# Fitting a nanobody to a mixed polar and apolar surface

A protein surface that mixes charged, polar and oily side chains poses a problem of exchange. Covering its oily parts is favorable, but each polar group cut off from water needs a new partner, and the binder must meet both demands with one shape. Here that surface was a largely helical site on a Pseudomonas valyl-tRNA synthetase, possibly a single domain of it, and the binder was a nanobody (VHH).

Target sequence: MRFNYVALAMLALISMAPSAQAKGLNKQQIEMCRWGSDIARSAQHSKLSGTTLWRARENLKARKYPRAWMPKMALGITEQTYASRSRLQPASVKKTYYDGCIRHEQARQHLGRR

Starting nanobody: QVQLVESVGGLVQPGDSLRLSCAASGPNTDFSVMAWFRQVPGKEREFVSHIFSTGSANYADSVEGRFTISRDSAKRTVYLQMNTLAPEDTAAYYCAAAYDALGFLLFPEKYDSWGQGTLVTVSS

This is the structural model for those sequences.
């Protein structure tokens, strides 16, 4: 008998689940997740527009960054995005990244606040 | 289903090198990313390195410059070359893989398949 996850995933898409809430996170954690999600959106747009990974990487290396952690994070997110075969709209990739980032930060902090 | 099998780890001295391998077998091994995590008893699994199907790789800050991840797509195998090993590298090392490279890949919950783990001990 075959109940498979494909049918359940279709139902989840129909329900239009809300965005993750940022409960209990400080401003720096939220800003990091927002920034990373914007990189993910831009990388998906570049991929779908036919920009090569090499060119996308060169564009990121040419930017100036206000924080030391940003260049490595930007390169990593962009490489990850190009490795995916997903054709999702850039806004959907942004949301997927942001929601995951927020939930991870909450799980780490939850252990520290109990 | 899909199996990930790590090579045997080992007991080594500080400064030594060790190479781990992880072979994927089974019906669907078309992973977008393969990774190494490690776990010290009583602590959470921590990210060590991952490599994407495009060949790009990333490393945790603690191992960058000392460890190298690589892959052999023909053999469906990922490798971790560990150089300049130190006592703080002592851990159980786990191979992991994910079909979808979207999301937040530094964390274990994103990965779909896991190996059984192999112990690396660096004597003090």
């Amino acid at each position: 008998m075959r109940f498979n996850y494909v049918a359940l995933a279709m139902l989840a898409l129909i329900s239009m689940a809300p965005s993750a809430q940022a409960k209990g996170l400080n401003k720096q954690q939220i800003e990091m997740c927002r920034w990373g999600s914007d990189i993910a959106r831009s990388a998906q747009h570049s991929k779908l527009s036919g920009t090569t990974l090499w060119r996308a990487r060169e564009n990121l290396k040419a930017r100036k960054y206000p924080r030391a952690w940003m260049p490595k994070m930007a390169l990593g997110i962009t490489e990850q995005t190009y490795a995916s075969r997903s054709r999702l709209q850039p806004a959907s990739v942004k949301k997927t990244y942001y929601d995951g980032c927020i939930r991870h930060e909450q799980a780490r902090q939850h252990l520290g606040r109990r | 289903q899909v199996q990930l099998v790590e090579s045997v780890g080992g007991l080594v001295q500080p400064g030594d090198s060790l190479r781990l391998s992880c072979a994927a077998s089974g019906p669907n091994t078309d992973f977008s990313v393969m990774a190494w995590f490690r776990q010290v008893p009583g602590k959470e699994r921590e990210f060590v390195s991952h490599i994407f199907s495009t060949g790009s790789a990333n490393y945790a800050d603690s191992v960058e410059g000392r460890f190298t991840i690589s892959r052999d797509s023909a053999k469906r195998t990922v490798y971790l070359q560990m150089n300049t090993l130190a006592p703080e590298d002592t851990a159980a090392y786990y191979c992991a893989a994910a079909y979808d490279a979207l999301g937040f890949l530094l964390f274990p919950e994103k990965y779909d398949s896991w190996g059984q783990g192999t112990l690396v001990t660096v004597s003090s």

All structures and binding effects here are computed estimates that only experiments could confirm. Residues are numbered sequentially along each chain, not by an antibody scheme. Each mutant was made from and compared with the working design, meaning the best design up to that point. The starting nanobody had no reliably modelled position on the target.

## 1. A101L

A101L enlarged an alanine in the binder's third binding loop, CDR3, whose contacts were unknown. Predicted affinity declined from that of the working design. The mutant had no dependable pose either, so crowding by the leucine was only a possible explanation.

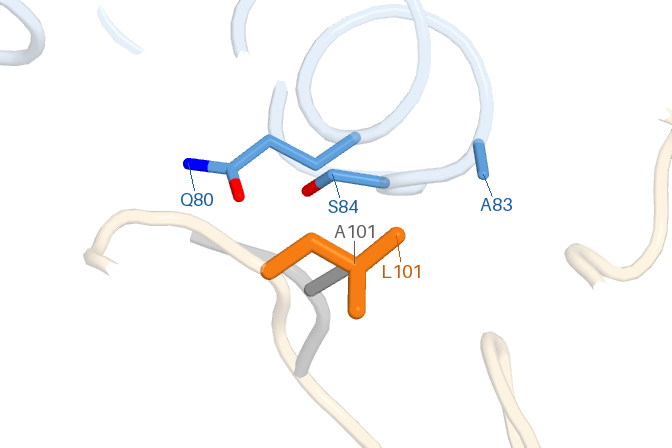
A101L near target Q80, A83 and S84, with the old side chain gray, the new one orange and target residues blue. Dashes in these pictures mark polar contacts in a single prediction; the text follows the consensus of the predictions, so the two can differ.

## 2. D30R

D30R reversed the charge of a CDR1 aspartate that had no established partner. With arginine present, the binder's hold on the target was expected to stay about the same. Its placement remained uncertain, and the aspartate was kept.

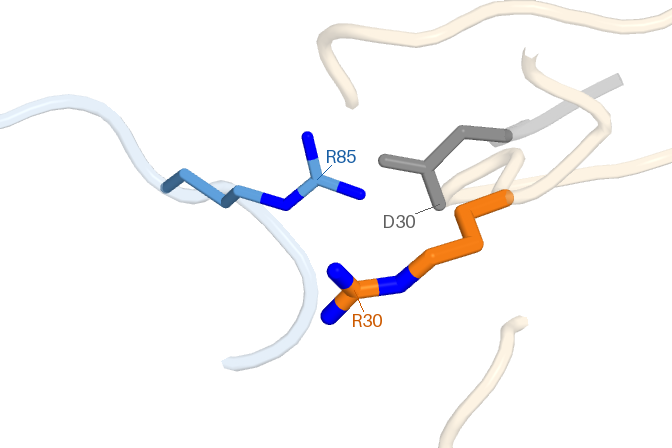
D30R near target R85.

## 3. F52N and L102V

F52N exchanged an aromatic ring in CDR2 for a small amide, while L102V shortened a CDR3 leucine. Neither original residue had assignable contacts. With both in place, the target was predicted to be engaged less well than by the working design. No reliable pose emerged. Both substitutions removed apolar surface, but their effects could not be separated.

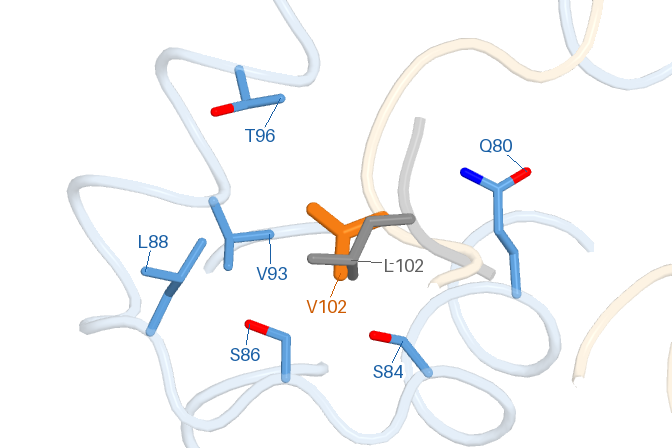
L102V with target Q80, S84, S86, L88, V93 and T96.

## 4. Y59Q and L102Q

This mutant put glutamine in place of both CDR2 Y59 and CDR3 L102, whose partners were undetermined. Computed affinity after these substitutions stood below that of the working design. Glutamine is costlier to take out of water than leucine, but with two changes and no settled pose, the cause remained open.

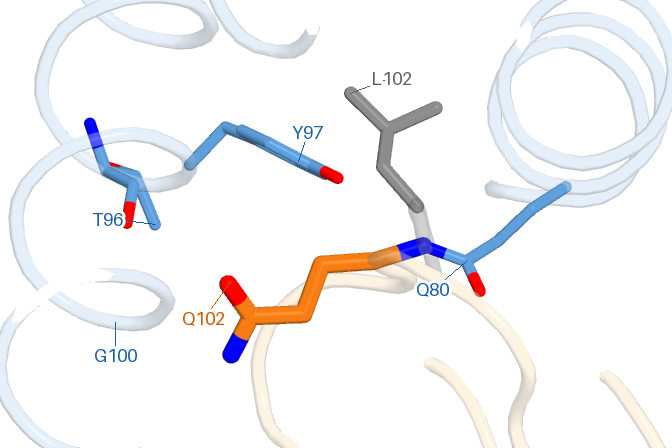
L102Q with target Q80, T96, Y97 and G100, the old binder laid onto the new pose.

## 5. D30L

D30L replaced the CDR1 aspartate, still without known contacts, with an oily side chain. Following this substitution, modelled binding was essentially unaltered, and the pose stayed unresolved. Since negative, positive and apolar residues fared alike, position 30 probably mattered little in this background. The aspartate stayed.

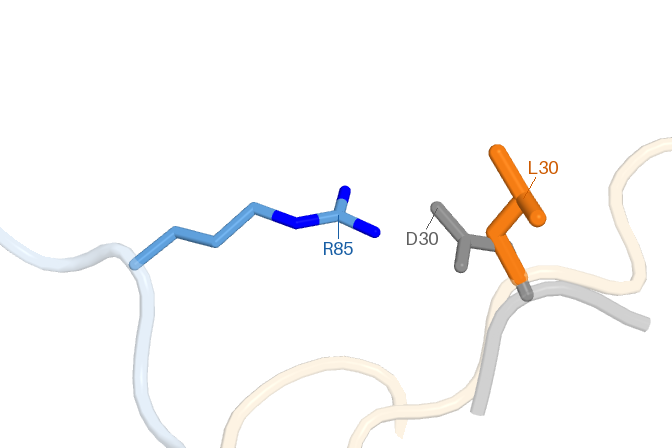
D30L near target R85.

## 6. D100S and L102Q

D100S removed a negative charge from CDR3, and L102Q made a nearby position polar. Neither old residue had been located against the target. The affinity estimate fell relative to the working design. There were no trustworthy contacts to explain this, and although both mutants containing L102Q had declined, neither tested it alone.

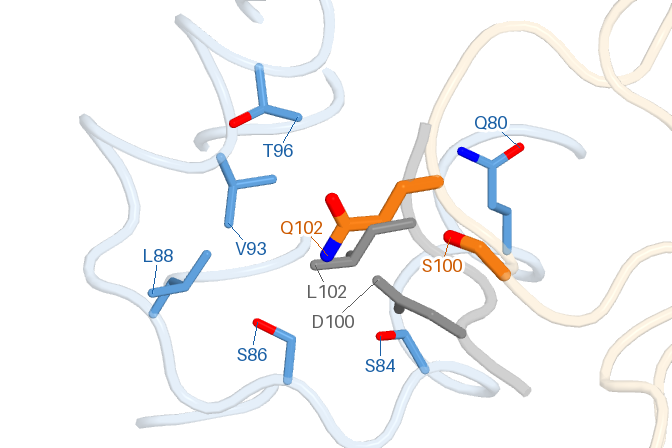
L102Q and D100S with target Q80, S84, S86, L88, V93 and T96.

## 7. D100P

D100P put proline in place of the same CDR3 aspartate, whose partners were still unknown. With proline present, the binder's hold was expected to loosen. The model again gave no firm placement. Proline restricts the backbone, but both replacements tried here also removed the carboxylate, so its loss was another possible cause.

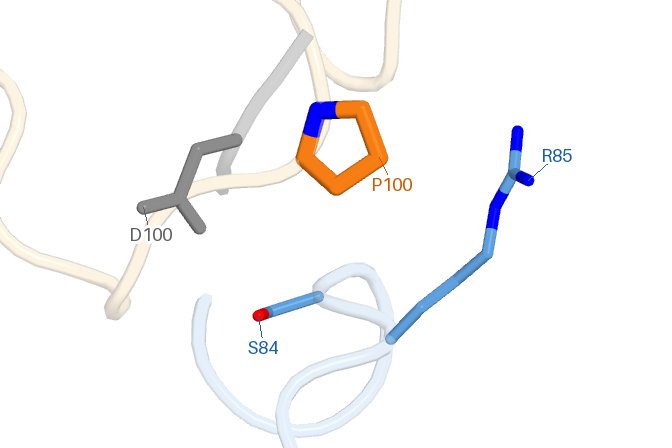
D100P near target S84 and R85.

## 8. Y59R

Y59R introduced a positive charge at a CDR2 tyrosine with no defined contacts. With it in place, the target was predicted to be engaged about as well as by the working design. The arginine was modelled near the like charge of target K72, an unfavorable pairing that brought no clear penalty. The tyrosine was retained.

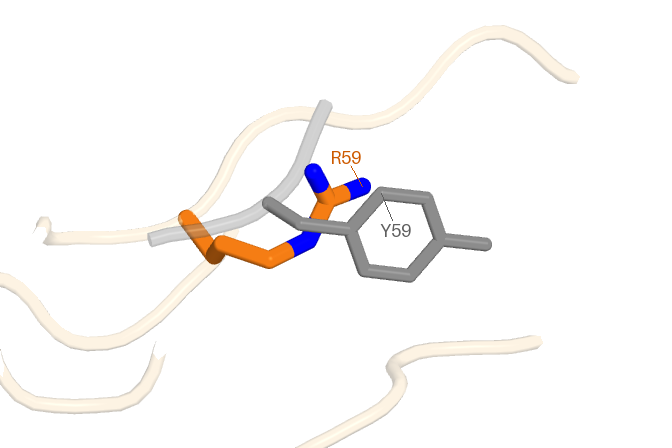
Y59R, with no target residue close enough to be drawn.

## 9. T54N and L102S

T54N swapped one small polar residue for another in CDR2, and L102S replaced the CDR3 leucine with serine. The contacts of both old residues were unresolved. Computed affinity stood below that of the working design, and no convincing pose appeared. Every mutant lacking L102 had now declined, though always with a second substitution present. The starting nanobody remained the working design.

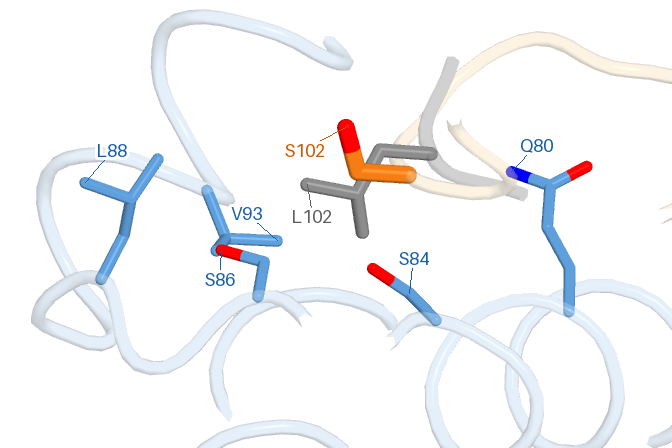
L102S with target Q80, S84, S86, L88 and V93.

## 10. G103Y

G103Y added a large aromatic side chain at a CDR3 glycine with no known contacts. Following this substitution, predicted binding was enhanced, and the mutant became the working design.

The nanobody now had a well-defined pose. Its Y103 lay against target A40, Q80, V93 and Y97 and formed a hydrogen bond to T81. Tyrosine plausibly suited this mixed patch because its ring can cover apolar surface while its hydroxyl can pair with a polar group.

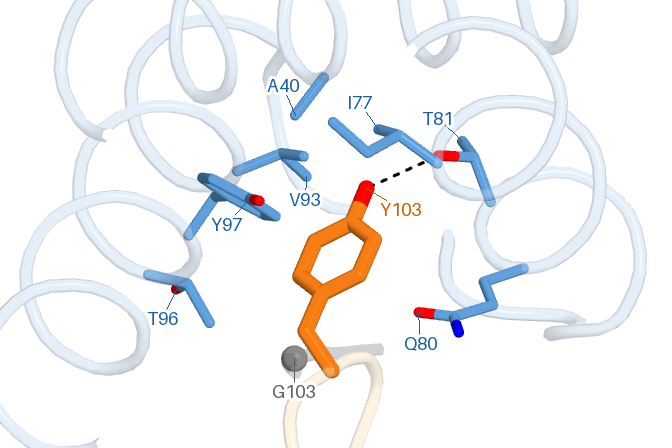
G103Y with target A40, I77, Q80, T81, V93, T96 and Y97.

## 11. L102R

In the working design, binder L102 rested against S84 and S86 of a target loop. L102R replaced it with a longer, charged residue. Predicted affinity declined, and the pose became uncertain. This isolated change suggested that the leucine itself mattered, perhaps because its compact, uncharged shape fitted where arginine could be neither accommodated nor hydrated.

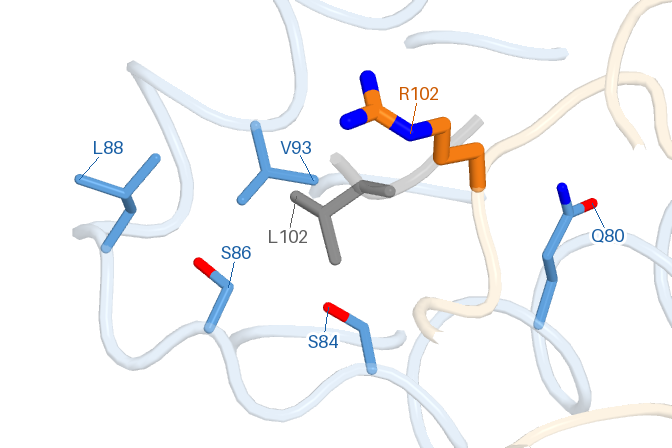
L102R with target Q80, S84, S86, L88 and V93.

## 12. L102M and F104L

L102M changed the leucine touching target S84 and S86 to a flexible methionine. F104L removed the CDR3 ring that lay against target Y97, G100, C101 and H104. With both present, the binder's hold was expected to loosen greatly, and no reliable pose survived. Both new residues were hydrophobic, so oiliness alone seemed insufficient, though this mutant could not show which change was responsible.

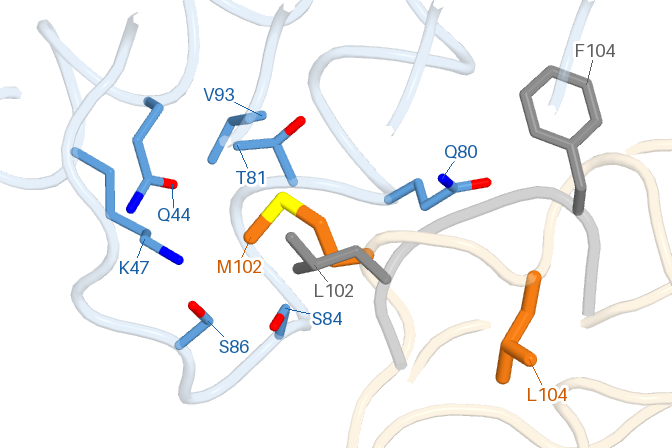
L102M and F104L with target Q44, K47, Q80, T81, S84, S86 and V93.

## 13. F104L

F104L was next made alone, again removing the ring from target Y97, G100, C101 and H104. With it in place, the target was predicted to be engaged far less well than by the working design, and the defined pose was lost.

This substitution was thus enough to account for the previous decline, leaving the effect of L102M unknown. Target G100 has no side chain, so it probably leaves a shallow floor on the helix between Y97 and H104. A flat phenyl ring could cover that floor and meet the neighboring rings in a way that branched leucine could not.

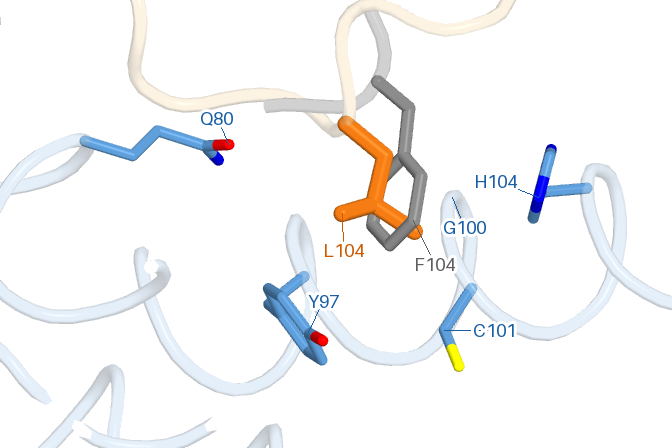
F104L with target Q80, Y97, G100, C101 and H104.

## 14. F107Y

F107Y added a hydroxyl to a CDR3 ring that touched target R103 and H104. Computed affinity stood above that of the working design, and the substitution was carried forward.

Binder Y107 stayed against target H104 and now also formed a hydrogen bond with it. The likely advantage was that tyrosine preserved the aromatic surface while offering a polar group to polar surroundings.

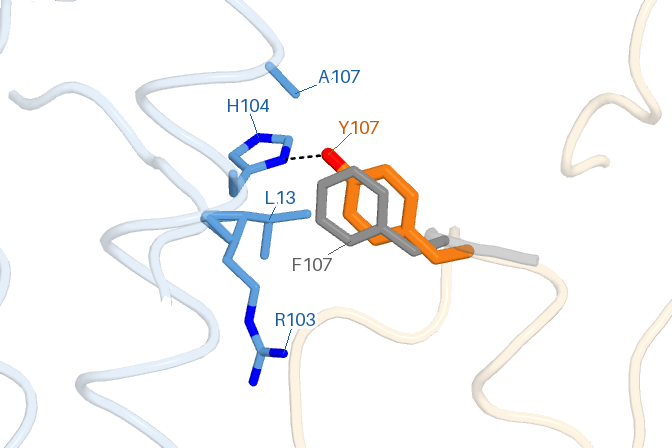
F107Y with target L13, R103, H104 and A107.

## 15. F52L

F52L replaced the CDR2 phenylalanine, which touched target A83, with a smaller aliphatic residue. Following this substitution, modelled binding was greatly enhanced, and the mutant became the working design.

Binder L52 contacted target E79 and Q80 as well as A83. Elsewhere, binder S56 gained a hydrogen bond to target E79, binder T54 met target L53, and binder D100 gained a backbone hydrogen bond to target S84. A backbone hydrogen bond between binder D30 and target R85 disappeared.

Removing bulk may have let CDR2 settle more closely against the helix. The earlier asparagine was also small, but it was polar and accompanied by L102V, so it did not test size alone.

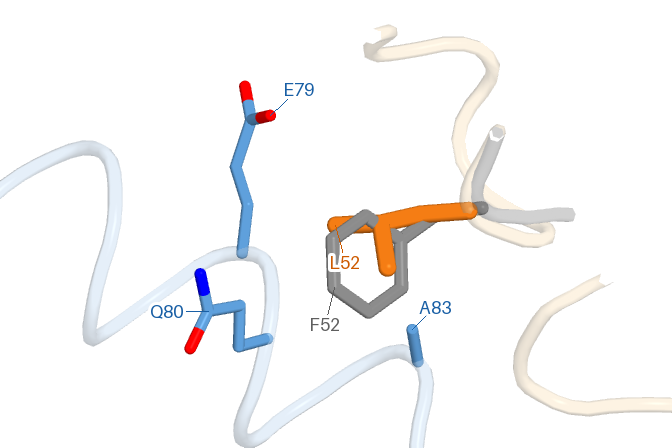
F52L with target E79, Q80 and A83, the old binder laid onto the new pose.

## 16. N58Q and Y103G

N58Q lengthened a CDR2 asparagine that had no persistent target contact. Y103G restored the original glycine, removing a tyrosine that touched target A40, I77, Q80, V93 and Y97 and hydrogen-bonded to T81. Predicted affinity improved on the working design, and both substitutions were kept.

Binder Q58 only grazed target K72 and G76, while the backbone of binder G103 hydrogen-bonded to target Q80. In the nanobody framework, E64 gained a salt bridge to target K72, and E44 met target L111. Binder D100 exchanged its backbone hydrogen bond to target S84 for one apparently using its side chain. The contact from binder T54 to target L53 and the hydrogen bond from binder Y107 to target H104 were lost.

These scattered changes suggested that the nanobody had shifted, and neither substitution could be credited alone. Y103 may have helped establish a pose earlier, then become dispensable once L52 and Y107 were present.

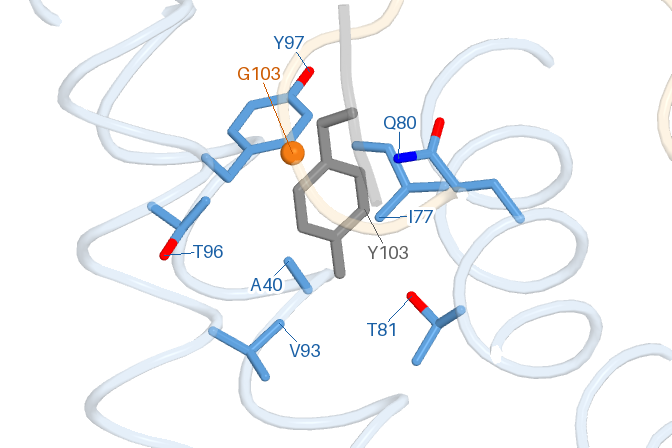
Y103G with target A40, I77, Q80, T81, V93, T96 and Y97.

## 17. L102G

L102G removed a side chain that now lay against target T81, S84, S86 and V93. With glycine there, the binder's hold was expected to loosen, so the leucine was retained.

Binder G102 made only glancing contact with target Q80 and S84. Binder A101 gained a contact with target A83, apparently too little to compensate. Together with the other replacements at position 102, this suggested a space that needed filling by an apolar side chain of about leucine's size and shape.

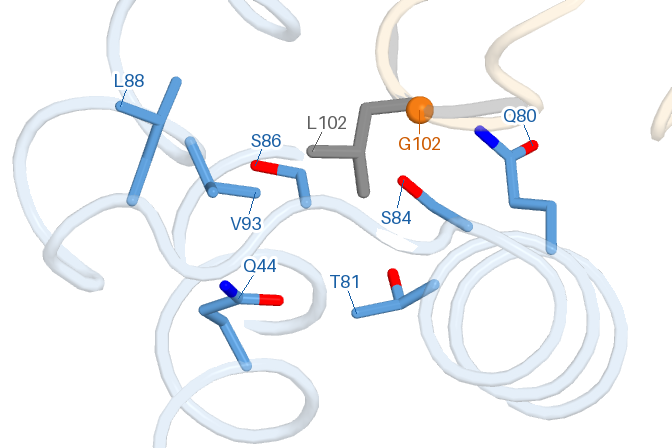
L102G with target Q44, Q80, T81, S84, S86, L88 and V93.

## What the target favors

The best design overall was mutant 16, which differed from the start by F52L, N58Q and F107Y. It had a confidently modelled interface and was predicted to bind far better than the starting nanobody.

Final nanobody: QVQLVESVGGLVQPGDSLRLSCAASGPNTDFSVMAWFRQVPGKEREFVSHILSTGSAQYADSVEGRFTISRDSAKRTVYLQMNTLAPEDTAAYYCAAAYDALGFLLYPEKYDSWGQGTLVTVSS

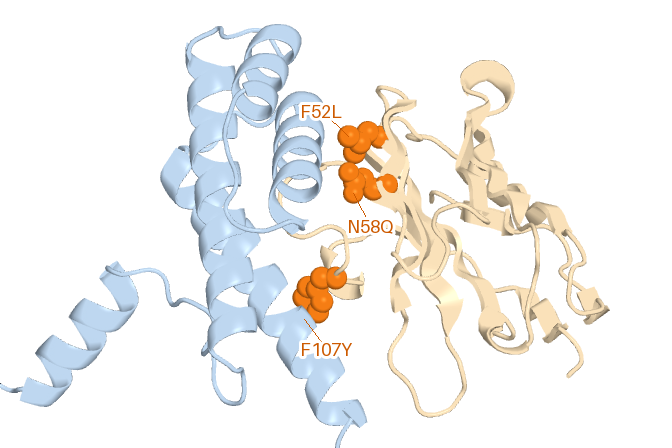
The final complex, with the target pale blue, the binder pale orange and side chains that differ from the start as orange spheres.

The predictions favored an interface carried largely by CDR3. Binder position 104 called for a flat aromatic ring over target Y97, G100, C101 and H104, and position 102 for leucine between target T81, V93 and the loop serines. Tyrosine was preferred to phenylalanine at binder position 107, beside target R103 and H104, although its hydrogen bond did not persist. In CDR2, position 52 favored a compact hydrophobic residue against target E79, Q80 and A83.

Polar contacts completed the modelled interface, though most were never tested individually. Binder S56 paired with target E79, binder D100 with target S84, and the backbones of binder A101 and G103 with target Q80. Framework residues D61 and E64 offered negative charge to target K72. The preference at binder position 103 appeared to depend on the surrounding sequence.

The predictions argued most strongly against trading the ring of binder F104 for leucine. They also disfavored charging or emptying position 102 and, in the less certain starting background, placing proline at 100 or leucine at 101.